The target was ribosomal silencing factor RsfS.

Target sequence: MNIQAAATASKTSPDQNGEVKESSEMLLNCIIKSLSENKAEDITTIDLRGRTSIGDYMVVASGRSTRQVSSISQKLVDILKTELGRISKVEGKDAGDWVLIDTGDVIVHVFRPEVREFYQVEKMWTPMDQK

Starting minibinder: SLKGLSREERKALIKRRLNIGLKMYLYFLKLFGIEVSREELVEEVRENIDEVAEEFAERLPDIDIEEIKDAIREWLEEEAEKRQ

Backbone model:
Amino acid sequence: MNIQAAATASKTSPDQNGEVKESSEMLLNCIIKSLSENKAEDITTIDLRGRTSIGDYMVVASGRSTRQVSSISQKLVDILKTELGRISKVEGKDAGDWVLIDTGDVIVHVFRPEVREFYQVEKMWTPMDQK
Amino acid sequence: SLKGLSREERKALIKRRLNIGLKMYLYFLKLFGIEVSREELVEEVRENIDEVAEEFAERLPDIDIEEIKDAIREWLEEEAEKRQ
Repeated sequence: MNIQAAATASKTSPDQNGEVKESSEMLLNCIIKSLSENKAEDITTIDLRGRTSIGDYMVVASGRSTRQVSSISQKLVDILKTELGRISKVEGKDAGDWVLIDTGDVIVHVFRPEVREFYQVEKMWTPMDQK
Repeated sequence: SLKGLSREERKALIKRRLNIGLKMYLYFLKLFGIEVSREELVEEVRENIDEVAEEFAERLPDIDIEEIKDAIREWLEEEAEKRQ
């Protein structure tokens, strides 16, 4: 990981969460890189800024199996901790159908493809004629 | 096609979709500043089985709506046992 490697090595304190640290765009890029390197598919990013205060971006991605969904998710959690000092909240990891990873500024969903198609969570943030 | 699944496998699929759907809906409401409990949403499902089943049937057209309703009722019994 070359993005701000020097900053990553020296900055792990909670004070980083309330001050200028990695921008949400830098965090987003790290997340997308990790997902891509770990073979996540159909990675989609939704800009939440101005629509909610709970996060800046939502990322949705797919894994081909329950094991791959869990692996993609764990690798992301690990790299954000080791490279950026960021602790993530994780839900759904045990079942492997859907995992939510809340990194603060970016909300990540990793799905099995058929589960993703059933819920279509990205559509709730775009104007649609679908009810 | 879901027709390759047994009746019990279809039921299990419906229950998984209910569990995931509640978690996502709770998170969606939280994004808009609305705090509700999982138990409140389970109660909404119990009071609106027909409507919930119709939404599922639109997305799972290979499963008979009465099978969907049966799965929802069984899921509700399981949720009630978790609170015991």

All structures and binding outcomes described here were computed by a predictive model, and none was measured.

The first variant, with alanine in place of binder Arg17, was predicted to be harmful. From the binder's first helix, the arginine had rested against target Val115, Phe118 and Tyr119, with a backbone hydrogen bond to Tyr119. The variant could not be placed reliably, perhaps because a methyl group covered too little of this hydrophobic patch.

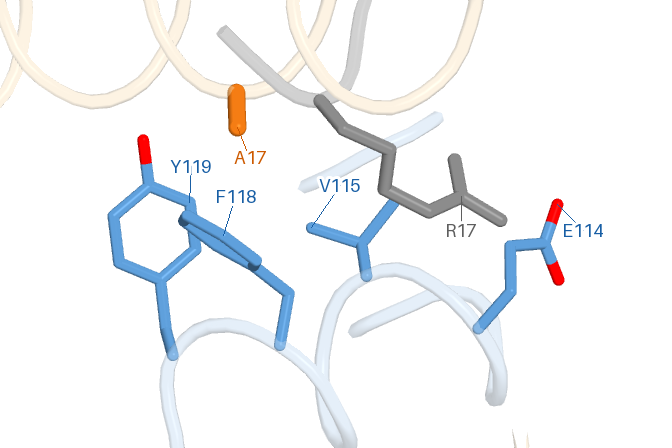
Alanine (orange) in place of binder Arg17 (gray), with target Glu114, Val115, Phe118 and Tyr119 (blue). The close-ups each come from a single predicted structure, whose polar contacts are dashed; the text counts only contacts that most of the models share.

Lysine in place of binder Arg17, together with glutamate in place of Met24, was predicted to be highly deleterious. Met24, also in the first helix, had lain against target Trp98, Phe111 and Tyr119, and no dependable pose remained. Burying a carboxylate among those rings was a plausible cost, although the two mutations were not separated.

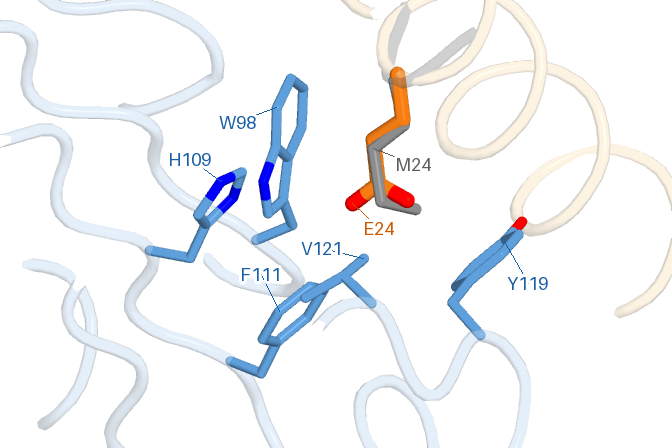
Glutamate in place of binder Met24, overlaid on the earlier pose, with target Trp98, Phe111 and Tyr119.

Threonine in place of binder Arg16 was predicted to be neutral and was not kept. A salt bridge from the first helix to target Asp97 gave way to glancing contact with Asp97 and Tyr119, suggesting that the charge pair contributed little overall.

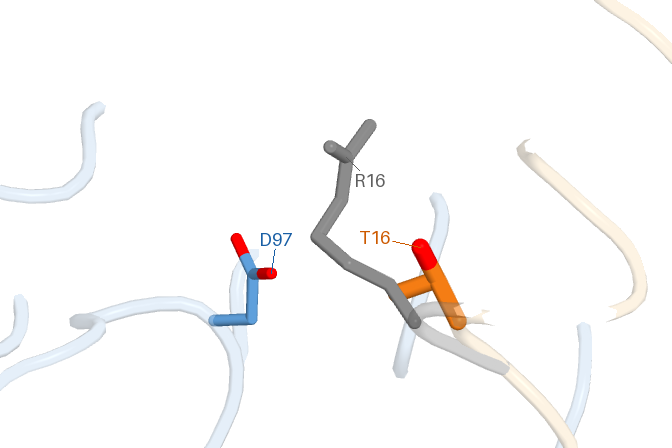
Threonine in place of binder Arg16, with target Asp97.

With leucine in place of binder Arg17, the modelled interaction got stronger, and this variant became the working design. Leucine still lay against target Val115 and Phe118 and kept the backbone hydrogen bond to Tyr119, while binder Ile20 gained contact with Val115. Taken with the alanine result, this suggested that the patch needed nonpolar bulk more than charge.

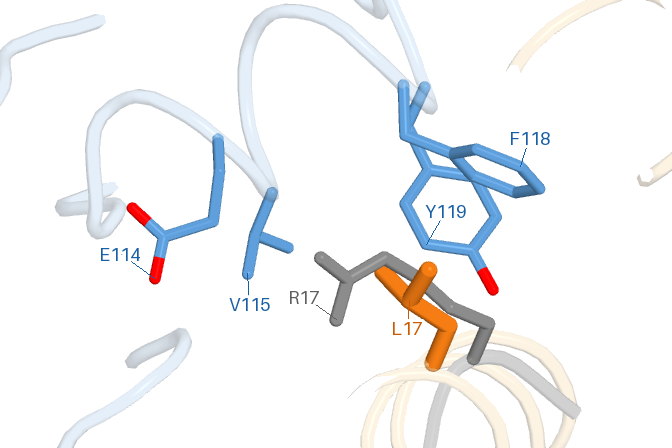
Leucine in place of binder Arg17, with target Val115, Phe118 and Tyr119.

Proline in place of binder Arg16 was expected to help and was carried forward. The arginine had by then paired with target Asp97 and Glu114, whereas proline only grazed Asp97. Elsewhere, binder Leu2 settled against target Glu114 and Glu117, with a backbone hydrogen bond to the latter, and binder Phe28 left target His109. The new Leu2 contacts may have outweighed the losses.

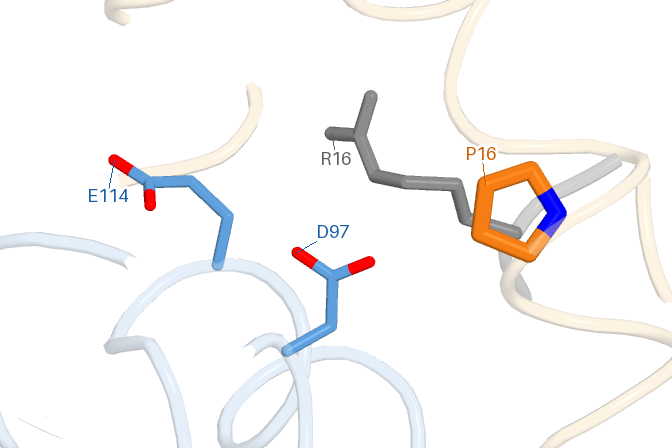
Proline in place of binder Arg16, with target Asp97 and Glu114.

Proline in place of binder Lys23 made the modelled interaction much weaker and was dropped. Both residues touched target Trp98, but binder Met24 lost contact with target Val121. That small change hardly explained the outcome; proline, which lacks a backbone amide hydrogen, may have strained the first helix in this pose.

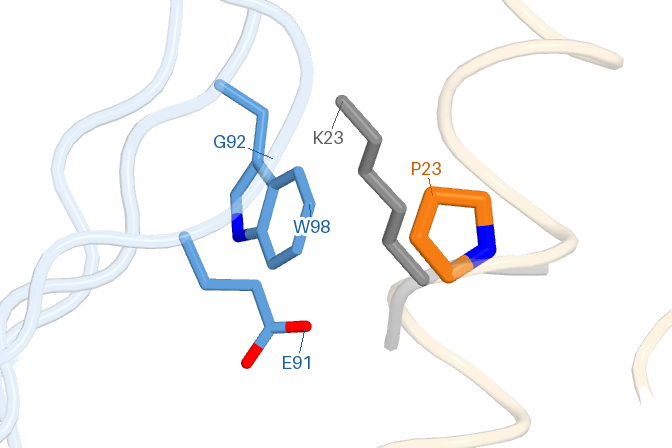
Proline in place of binder Lys23, with target Glu91, Gly92 and Trp98.

Tryptophan in place of binder Ile20 was predicted to be very harmful. The isoleucine had projected from the first helix among target Asp97, Trp98, Val115 and Tyr119, and the variant found no convincing position on the target. The indole ring was probably too large for that space.

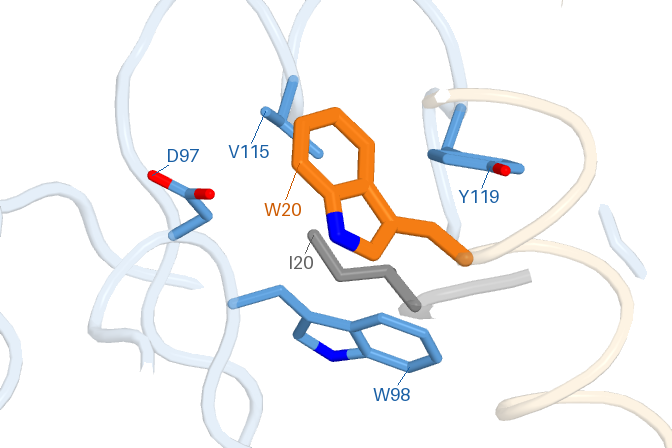
Tryptophan in place of binder Ile20, with target Asp97, Trp98, Val115 and Tyr119.

Valine in place of binder Ile20 was predicted to be beneficial and joined Pro16 and Leu17 in the working design. It met the same target residues as isoleucine, so the contacts alone did not explain the gain. A tight site suited to a compact hydrophobic side chain would fit both this result and that for tryptophan.

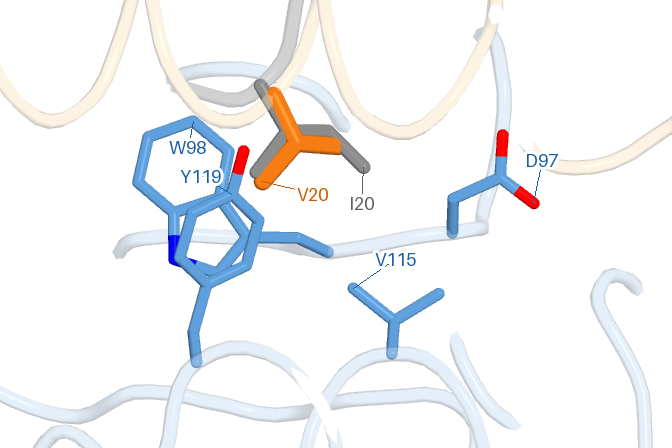
Valine in place of binder Ile20, with target Asp97, Trp98, Val115 and Tyr119.

Phenylalanine in place of binder Tyr25 was predicted to be harmless, but was not adopted. Neither ring at this first-helix position touched the target consistently, so removing the hydroxyl apparently mattered little.

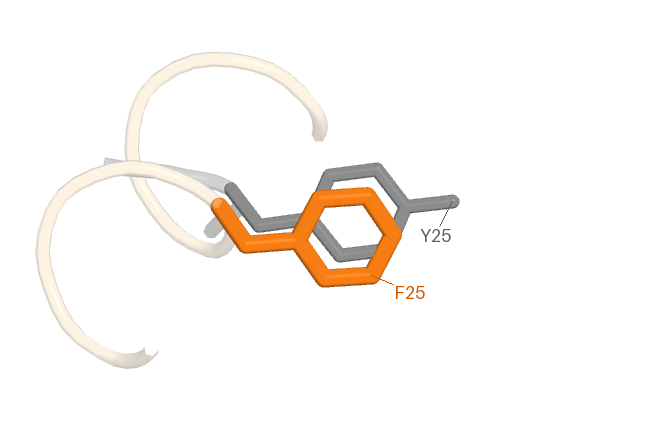
Phenylalanine in place of binder Tyr25, with no target residue near enough to show.

Arginine in place of binder Pro16, combined with methionine in place of Phe32, was predicted to be helpful, and both entered the working design. Where proline had brushed target Asp97, arginine formed salt bridges with Asp97 and Glu114, despite the like charge of target Arg112 nearby. Farther along the first helix, Phe32 had contacted target Ile54 and Trp125, whereas Met32 met Ala6 and Ala9.

The pose shifted, bringing binder Met24 against target Ile3 and binder Tyr25 against target Met1 and Ile3, while binder Leu2 let go of Glu114 and Glu117. Nonpolar contact with the target's N-terminus may have contributed, but neither mutation could be credited alone.

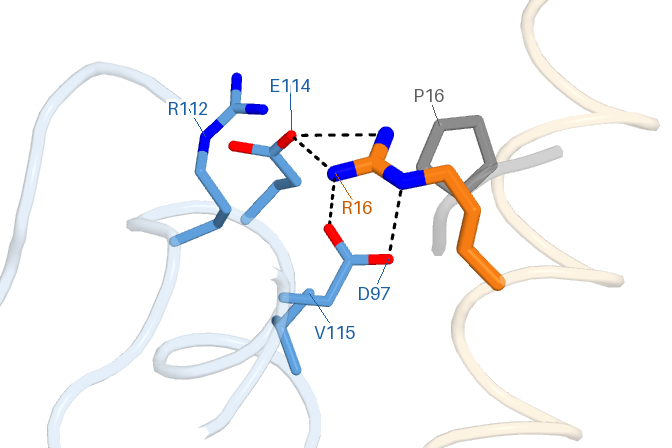
Arginine in place of binder Pro16, with target Asp97, Arg112, Glu114 and Val115.

Valine in place of binder Met24 was expected to hurt badly and was set aside. Methionine had spanned target Ile3, Trp98 and Tyr119, but valine reached only Trp98. As the pose moved, binder Lys23 lost target Trp98, and binder Tyr25 lost target Ile3 and Ala6. The position seemed to need length as well as hydrophobicity.

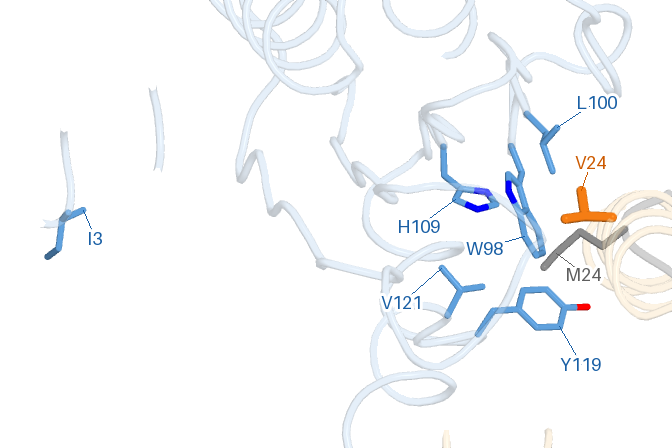
Valine in place of binder Met24, with target Ile3, Trp98 and Tyr119.

Phenylalanine in place of binder Tyr25, tried in the newer background, left the modelled interaction about the same and was not retained. Tyrosine now lay against target Met1, Asn2, Ile3 and Ala6, whereas phenylalanine had no lasting partner. In a shifted pose, binder Met24 traded target Ile3 for Phe111, and binder Phe28 traded target Ile3 and Ala7 for Met124. One hydrophobic surface apparently stood in for another.

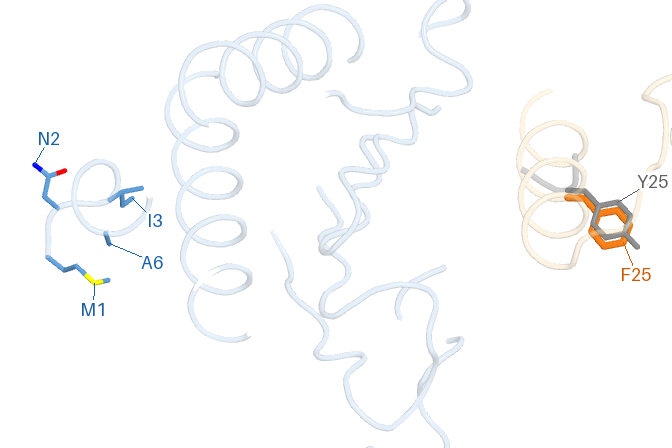
Phenylalanine in place of binder Tyr25, with target Met1, Asn2, Ile3 and Ala6.

Proline in place of binder Arg38 was predicted to be neutral, leaving the working design unchanged. Neither residue at this second-helix position engaged the target steadily, which probably explained the tolerance. Binder Met24 picked up target Phe111 without evident benefit.

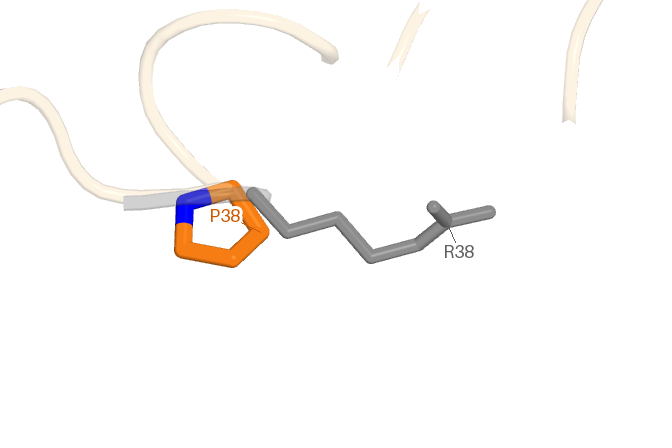
Proline in place of binder Arg38, with no target residue near enough to show.

Aspartate in place of binder Glu35 was expected neither to help nor to hurt, and was not kept. This loop position retained its charge and still lacked a stable target contact. Binder Met24 and Leu31 gained target Phe111 and Ile54, respectively, possibly offsetting contacts that binder Tyr25 and Phe28 lost at the target's N-terminus.

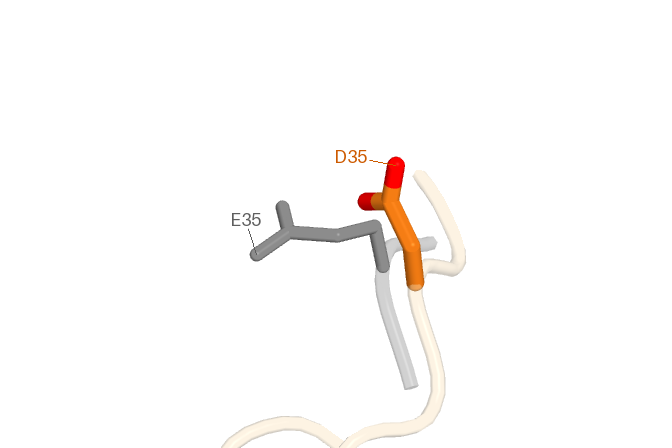
Aspartate in place of binder Glu35, with no target residue near enough to show.

Proline in place of binder Lys23, paired with glutamate in place of Asp62, was predicted to be neutral, and neither was carried forward. Proline kept contact with target Trp98 but gave up a salt bridge to Asp94; binder loop position 62 had no steady partner either way. The pose changed, with binder Met24 moving from target Ile3 to Phe111 and Val121, and binder Phe28 reaching target Met124. This repacking might explain why proline was tolerated here, though both the background and the accompanying mutation differed from its earlier test.

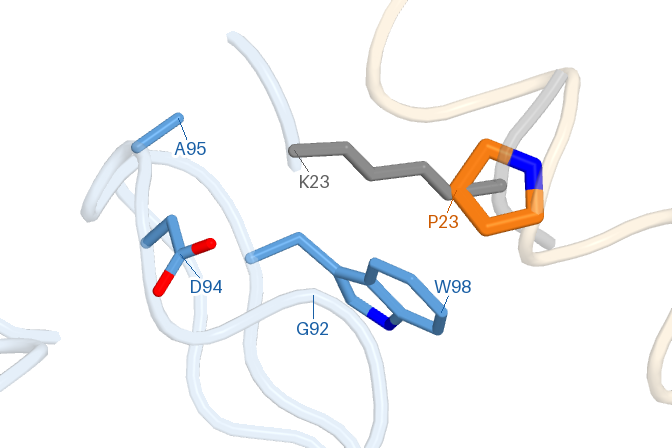
Proline in place of binder Lys23, with target Asp94, Ala95 and Trp98.

With tyrosine in place of binder Leu13 and methionine in place of Phe28, both in the first helix, the modelled interaction got far weaker. Tyrosine kept leucine's contact with target Glu114 and added a hydrogen bond to its backbone, but binder Arg16 lost its salt bridge to that residue. Phe28 had covered target Ile3, Ala6 and Ala7, whereas methionine, in an altered pose, merely skimmed Met124 and Trp125. Either mutation, or both, could have been responsible.

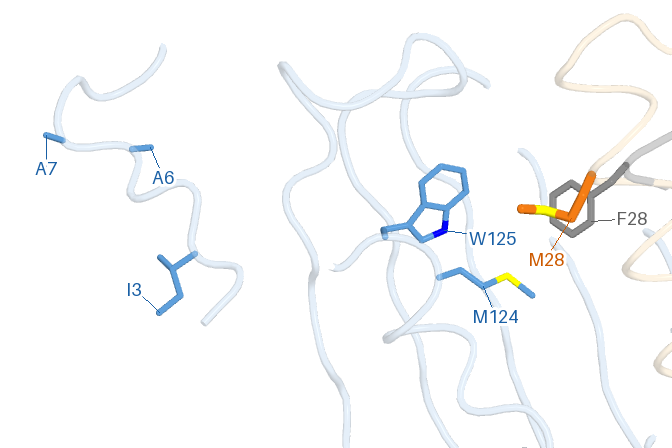
Methionine in place of binder Phe28, with target Ile3, Ala6, Ala7, Met124 and Trp125.

The best design overall carried leucine in place of Arg17, valine in place of Ile20 and methionine in place of Phe32, with the original Arg16 restored. Its modelled interaction was far stronger than that of the starting design, and its interface was predicted with confidence.

Final sequence: SLKGLSREERKALIKRLLNVGLKMYLYFLKLMGIEVSREELVEEVRENIDEVAEEFAERLPDIDIEEIKDAIREWLEEEAEKRQ

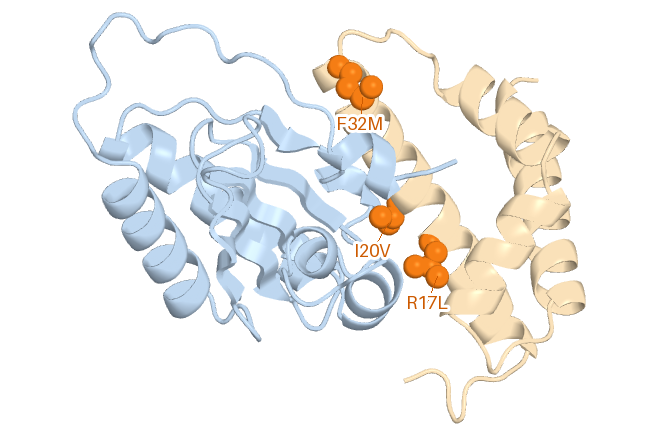
The final complex, with the target pale blue, the binder pale orange and side chains that differ from the start as orange spheres.

Against RsfS, the predictions favored a largely hydrophobic face on the binder's first helix, laid across target Trp98, Val115, Phe118 and Tyr119. Its core was a medium-sized nonpolar residue at 17, a compact one at 20 and a long, flexible one at 24, with backbone hydrogen bonds from binder Leu17 and Gly21 to target Tyr119. Binder Phe56, Arg59 and Leu60, never varied, also lay against target Phe118.

Around that core, the favored design paired binder Arg16 and Lys23 with acidic target residues, although Arg16 was replaceable, and binder Tyr27 formed a hydrogen bond with target Asp102. Binder Tyr25, Phe28 and Met32 covered the target's N-terminus, though poses using target Phe111 and Met124 could fare about as well. The predictions disfavored alanine at binder position 17, a bulky ring at 20, a short side chain at 24 and, in one background, proline at 23. Evidence against a charge at 24, tyrosine at 13 or losing the ring at 28 came only from paired mutations and was less certain.